Q: The target is a major intrinsic protein from a viral metagenome: MDGQITLPMKLGVEFVGTIFFLSVIVSTGNWAAIGGALALCAFLGGGISGGHFNPAVTFMFYMKDTIPLTDAGLYVVAQLAGAAVALAAYQNLVVKRIANSR

The starting nanobody, numbered sequentially along its chain, is: EVQLLESGGGLVQAGDSLRLSCAASGRTKYKYTMGWFRQAPGKEREFVAAINWEGTIIYYADSVKGRFTISRDNAKNTVYLQMNSLKPEDTAIYYCAAARDSNIFGYINEYNAQYWGQGTQVTVSS

Computed backbone of the complex, before any changes:
């Protein structure tokens, strides 16, 4: 009997969680907020995706023989895409608004 | 793909011990976190215990802590649940479950479990 969690759901959690986690990094620079953001992602999404939110974590679990290479590759893509979205959102919603408020 | 078969259930008296086994077969090339769940009549299935592949991360439900011990033998692809000091409220169908050991906390729940056994009945009479 297979679980109810599908690979797209796992990739979605990794993508969204990475966006949130990295947005807190670029917008706050605060160690408590950054640590809390990761903890929240792990708490809310860890049961679904495994709570990686980082290519290095995913690579380690691949080396442990716990996930196939294809899943690990897709995780990394989702995480890197999340990073790109987080940075783009920060630049357009925060930095650009400061520039346009003059 | 992976098939799980529980054994060791039965009818016992309160205070007795039982040992459940869960043998994994099929294509077991990945390392799995293994867990035990139970479902009493008229209740939702609840978590009992979990163990990661290395045996270094172990979780127990509060209701069984100190009485139940989970262990595994990876050479035999088997996980065990030693149930001591059994109580009538431990009466349930016990299910084995497996999920790839890629979770940063090493836990298993009903949502991330990929494979389930058919269950073994444990009945504890007073």
């Amino acid at each position: 009997m297979d679980g109810q969690i599908t690979l797209p759901m796992k990739l979605g959690v990794e993508f969204v969680g990475t966006i949130f986690f990295l947005s807190v990094i670029v917008s706050t620079g605060n160690w408590a907020a950054i640590g809390g953001a990761l903890a929240l992602c792990a708490f809310l999404g860890g049961g679904i995706s495994g709570g990686h939110f980082n290519p290095a974590v995913t690579f380690m679990f691949y080396m442990k023989d716990t996930i196939p290479l294809t899943d690990a590759g897709l995780y990394v893509v989702a995480q890197l895409a999340g990073a790109a979205v987080a940075l783009a959102a920060y630049q357009n919603l925060v930095v650009k608004r400061i520039a346009n408020s003059r | 793909e992976v098939q799980l078969l529980e054994s060791g259930g039965g009818l016992v008296q309160a205070g007795d011990s039982l040992r459940l086994s869960c043998a994994a077969s099929g294509r077991t090339k990945y390392k799995y976190t293994m867990g035990w769940f139970r479902q009493a009549p008229g209740k939702e299935r609840e978590f009992v215990a979990a163990i990661n592949w290395e045996g270094t991360i172990i979780y127990y439900a509060d209701s069984v802590k100190g009485r139940f011990t989970i262990s595994r033998d990876n050479a035999k692809n088997t996980v065990y649940l030693q149930m001591n000091s059994l109580k009538p409220e431990d009466t349930a169908i016990y299910y084995c479950a497996a999920a790839r050991d890629s979770n940063i906390f090493g836990y298993i729940n009903e949502y991330n479990a990929q494979y389930w056994g058919q269950g073994t009945q444990v009945t504890v009479s007073s």

A: All structures and binding outcomes here are computed, with no experiment behind them.

Q: The first step changes the binder's serine 102 to threonine and isoleucine 104 to glutamate. Is this variant predicted to bind more strongly?

A: No, far more weakly. In the starting CDR3 loop, Ser102 hydrogen bonds through its backbone to target His52, while Ile104 lies against target Gly51 and Phe61 and makes a backbone hydrogen bond with Gly50. The variant has no reliable pose. A charge probably suits that nonpolar patch poorly, but either mutation could be responsible.

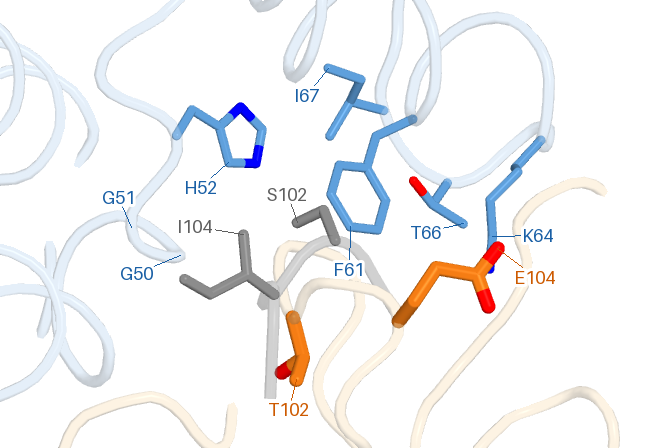
Serine 102 to threonine and isoleucine 104 to glutamate, overlaid on the earlier pose near target Gly50, His52 and Phe61, with old side chains gray, new ones orange and target residues blue. The close-ups each come from a single predicted structure, whose polar contacts are dashed; the discussion ignores those that don't recur across predictions.

Q: Does arginine 100 to asparagine, with isoleucine 104 to histidine, hurt predicted binding?

A: Yes, badly. The starting design remains the baseline. Its Arg100, also in CDR3, touches target Thr66 and forms a salt bridge with Asp71. Asparagine gives up that charge and reach, while histidine brings a polar ring to the Phe61 patch. The model cannot place this variant confidently, and the two effects cannot be separated.

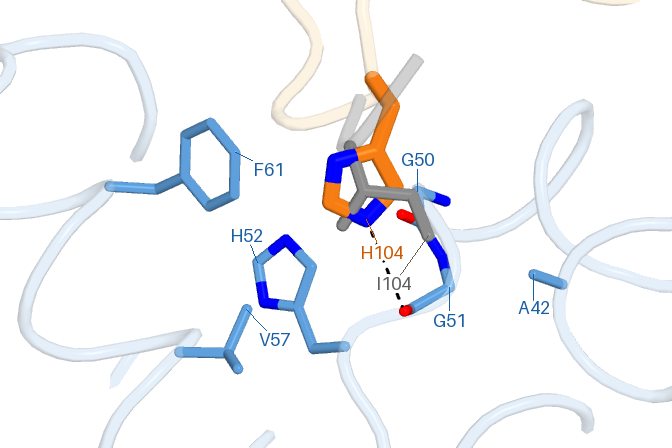
Isoleucine 104 to histidine, near target Gly50, Gly51 and Phe61.

Q: Is arginine 100 to phenylalanine predicted to improve on the baseline?

A: Yes, and it becomes the new baseline. The salt bridge to target Asp71 goes, but so does a positive charge close to target Lys10. The ring rests on target Thr66 and Pro68, and binder Ser102 now touches Thr66 too. Aromatic packing and relief from repulsion seem to outweigh the lost ion pair.

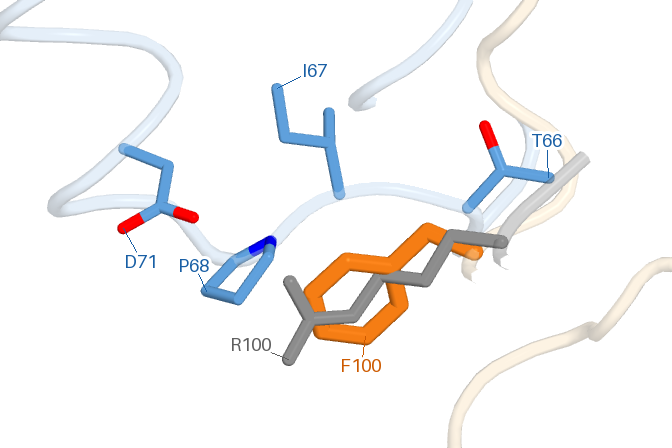
Arginine 100 to phenylalanine, beside target Thr66, Pro68 and Asp71.

Q: Is aspartate 101 to tryptophan expected to strengthen or weaken binding?

A: To weaken it greatly. Binder Asp101 sits against target Thr66 and hydrogen bonds to it through its own backbone. With tryptophan, no dependable pose emerges. Such a large ring may not fit where the loop runs so close to the target.

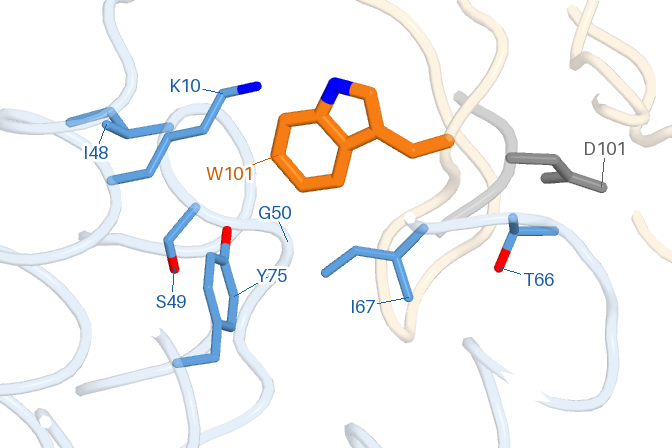
Aspartate 101 to tryptophan, near target Ile48, Thr66 and Ile67.

Q: Does alanine 113 to proline give a stronger binder in the model?

A: No, a much weaker one. Ala113, late in CDR3, only grazes target Gln4, yet the variant has no convincing placement. That faint contact cannot explain the loss. Proline restricts the backbone and removes its amide hydrogen, so it may distort the loop.

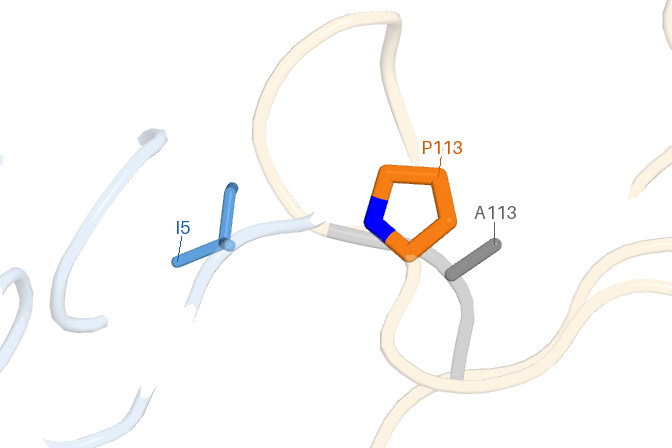
Alanine 113 to proline, near target Ile5.

Q: Does predicted binding suffer with asparagine 112 to valine?

A: No, it improves, and valine is carried forward. Binder Asn112 hardly reaches target Ile5 and Gly47, whereas valine packs against Ile5. Binder Asn109 also gains a hydrogen bond to the backbone of target Gly47. A small hydrophobic side chain is plausibly a better partner for isoleucine than a polar amide is.

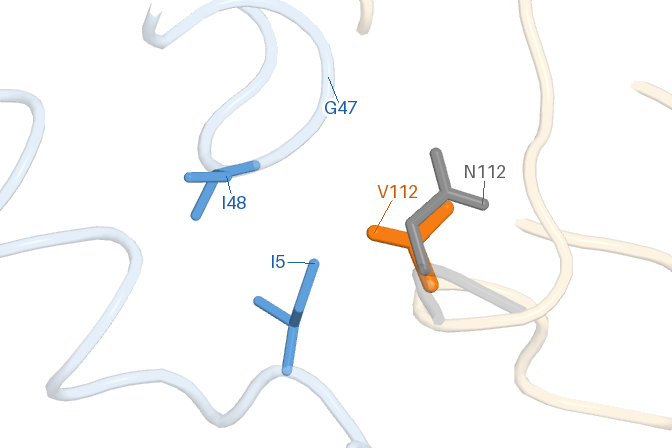
Asparagine 112 to valine, beside target Ile5, Gly47 and Ile48.

Q: Are lysine 31 to glutamate and isoleucine 104 to valine together a predicted improvement?

A: No, a large step backward. Lys31, in CDR1, shares a backbone hydrogen bond with target Asp65, so glutamate would bring like charges together. Valine shortens the side chain that covers target Gly50, Gly51 and Phe61. Either might explain why the model finds no trustworthy pose.

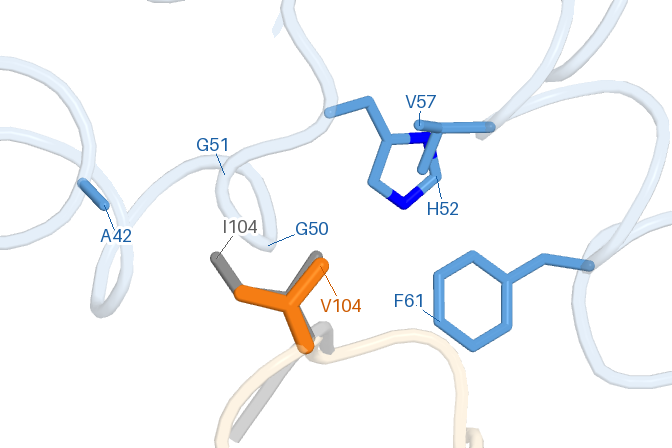
Isoleucine 104 to valine, near target Gly50, Gly51 and Phe61.

Q: Which way does predicted binding move with glutamate 110 to arginine and tyrosine 111 to methionine?

A: It weakens sharply. Binder Glu110 merely brushes target Gln4, but Tyr111 lies on target Gly3 and Ile5 and pairs its backbone with Ile5. The variant cannot be positioned with confidence. Losing the ring may loosen the hold on the target's N-terminal stretch, though the charge reversal could matter too.

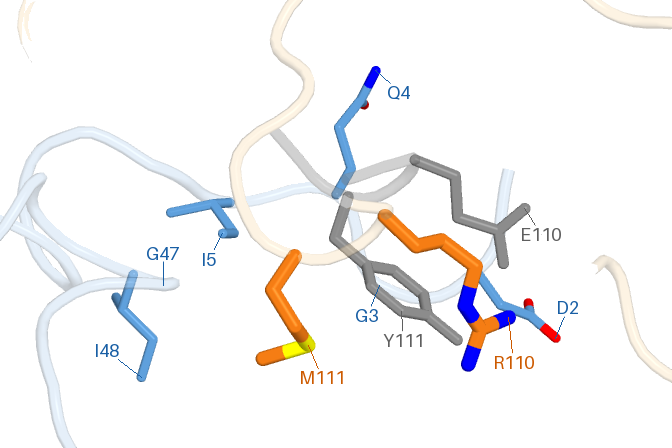
Glutamate 110 to arginine and tyrosine 111 to methionine, along target Gly3, Gln4 and Ile5.

Q: With lysine 31 to arginine and serine 102 to asparagine, is the binder predicted to be stronger?

A: Yes, and both join the baseline. Arg31 keeps the backbone bond with target Asp65 and adds packing against it, an acidic neighbor that should suit a positive side chain. Asn102 repeats serine's contacts, touching target Phe61 and Thr66 and hydrogen bonding to His52 and the Thr66 backbone. The visible gain is at 31, but neither mutation can be credited alone.

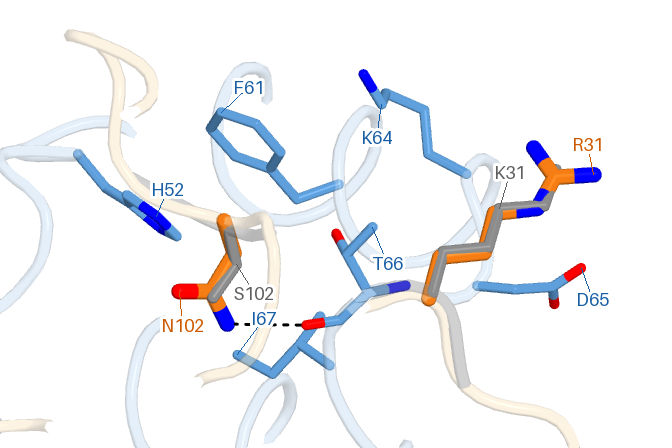
Lysine 31 to arginine and serine 102 to asparagine, near target His52, Phe61, Asp65 and Thr66.

Q: Do aspartate 101 to asparagine and tyrosine 111 to lysine harm predicted binding?

A: Yes, severely. Lys111 keeps tyrosine's contacts with target Gly3 and Ile5. Asn101 still touches target Thr66 but loses its hydrogen bond there, and binder Asn102 trades its Thr66 contacts for packing on target His52 and Ile67. This suggests a disturbed grip on Thr66, although a charge beside Ile5 may also be costly.

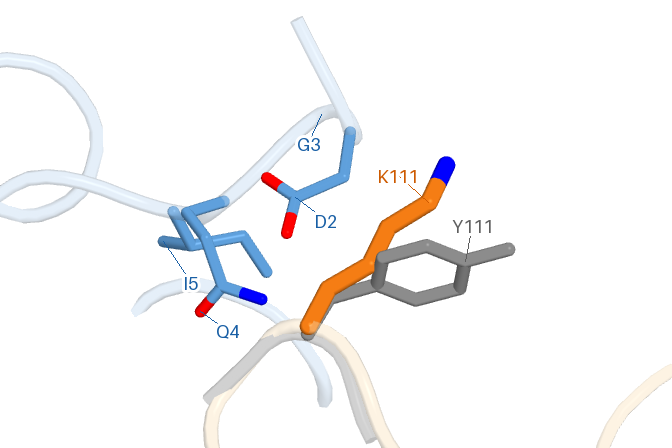
Tyrosine 111 to lysine, beside target Gly3, Gln4 and Ile5.

Q: Does the model rate arginine 31 to serine above the baseline?

A: No, below it. Serine keeps the backbone bond with target Asp65 but no longer packs against it. It adds a hydrogen bond to the backbone of target Lys64, and binder Asp101 gains a salt bridge with that lysine. These additions apparently fail to make up for a long, positive side chain beside Asp65.

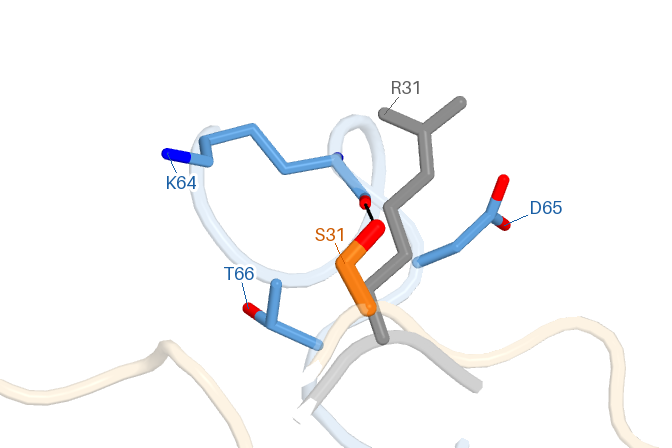
Arginine 31 to serine, near target Lys64, Asp65 and Thr66.

Q: Should tyrosine 30 to arginine strengthen or weaken modelled binding?

A: It weakens it a great deal. Tyr30, in CDR1, rests on target Ile67 and Pro68, while arginine keeps only Pro68. Binder Val112 picks up target Ile48, but Asn102 loses its hydrogen bond to the target's Thr66 backbone. The ring probably suits this nonpolar surface better and may help seat CDR3.

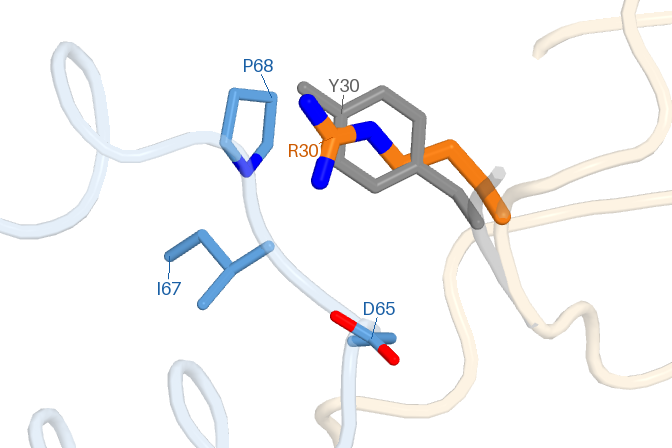
Tyrosine 30 to arginine, near target Asp65, Ile67 and Pro68.

Q: Is stronger binding predicted for arginine 31 to isoleucine with phenylalanine 100 to serine?

A: No, far weaker binding. Isoleucine removes the positive charge beside target Asp65, and serine removes the ring on target Thr66 and Pro68. No credible pose remains. Both positions have done well with the residues being replaced, so both losses may contribute.

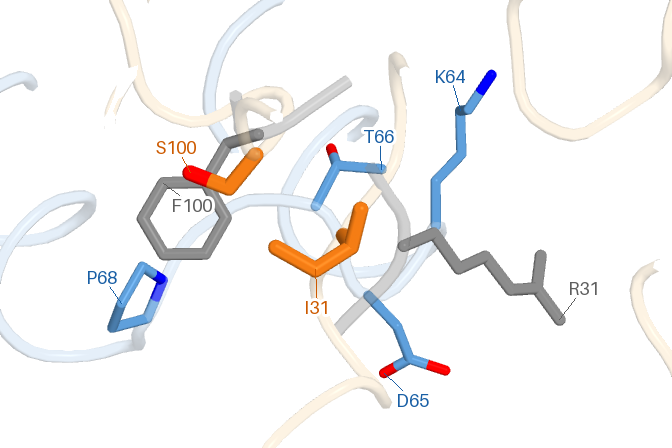
Arginine 31 to isoleucine and phenylalanine 100 to serine, overlaid on the earlier pose near target Asp65, Thr66 and Pro68.

Q: Does phenylalanine 100 to tyrosine, with tyrosine 107 to histidine, cost any predicted binding?

A: No, the pair helps and enters the baseline. Tyr100 rests on target Thr66 and Pro68 as phenylalanine does. In CDR3, Tyr107 only skims target Gly46 and Gly47, and histidine has no lasting contact with the target. The contacts explain neither the gain nor which mutation supplies it.

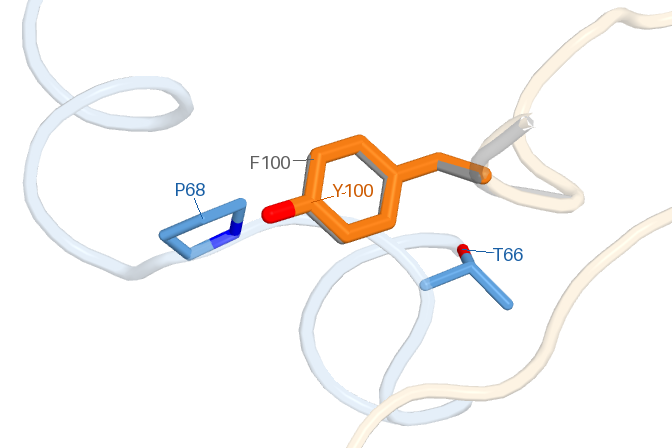
Phenylalanine 100 to tyrosine, beside target Thr66 and Pro68.

Q: Is tyrosine 30 to arginine, with tyrosine 100 to phenylalanine, computed to beat the baseline?

A: No, it falls far behind. Binder position 30 still touches target Pro68, and position 100 still touches Thr66 and Pro68, but Asn102 again loses its hydrogen bond to the target's Thr66 backbone. Arg30 alone has the same effect, which makes it the likelier cause.

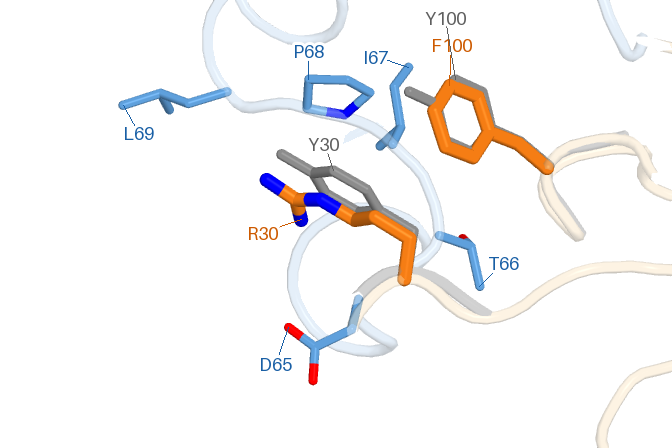
Tyrosine 30 to arginine and tyrosine 100 to phenylalanine, near target Thr66, Ile67 and Pro68.

Q: Is glutamate 54 to aspartate predicted to strengthen or weaken binding?

A: Neither; it stays about the same, and the baseline keeps glutamate. Glu54, in CDR2, forms a salt bridge with target Lys64, which the shorter aspartate scarcely reaches. That ion pair seems to contribute little.

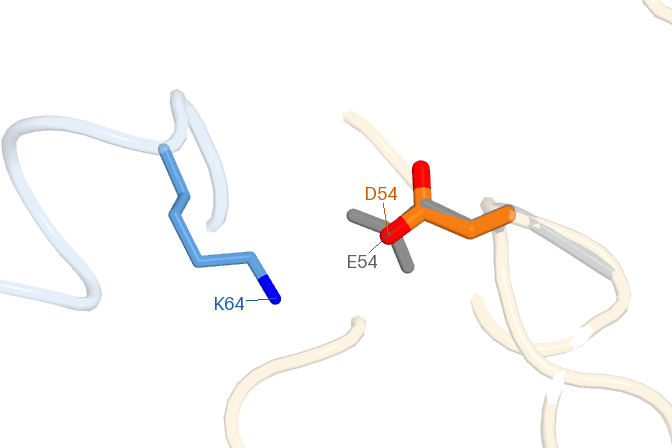
Glutamate 54 to aspartate, beside target Lys64.

Q: Which design comes out best overall?

A: The one carrying lysine 31 to arginine, arginine 100 to tyrosine, serine 102 to asparagine, tyrosine 107 to histidine and asparagine 112 to valine. It is predicted to bind far better than the start, with a confidently modelled interface.

Its sequence is: EVQLLESGGGLVQAGDSLRLSCAASGRTKYRYTMGWFRQAPGKEREFVAAINWEGTIIYYADSVKGRFTISRDNAKNTVYLQMNSLKPEDTAIYYCAAAYDNNIFGHINEYVAQYWGQGTQVTVSS

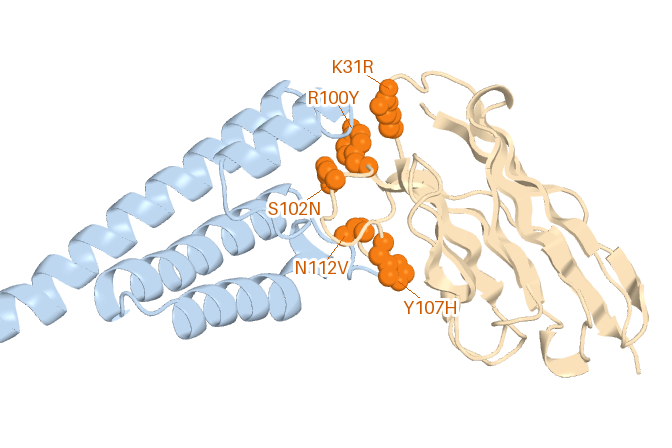
The whole final complex, with the target pale blue, the binder pale orange and side chains that differ from the start as orange spheres.

Q: What does this target want from a binder?

A: The predictions favor a CDR3 that combines backbone hydrogen bonds with nonpolar packing. They prefer an aromatic ring at binder position 100 on target Thr66 and Pro68, with Asp101 and Asn102 holding Thr66. Ile104 covers target Gly50, Gly51 and Phe61, while Tyr111 and a small hydrophobic residue at 112 meet target Ile5. The case for Ile104 and Tyr111 is less certain, since they change only alongside other mutations. In CDR1, the predictions favor tyrosine at 30 against target Pro68 and a long, positive side chain at 31 beside Asp65.

They disfavor arginine at 30, serine at 31, tryptophan's bulk at 101 and proline at 113. Salt bridges appear to matter less, since those to target Asp71 and Lys64 can each be given up without a predicted loss.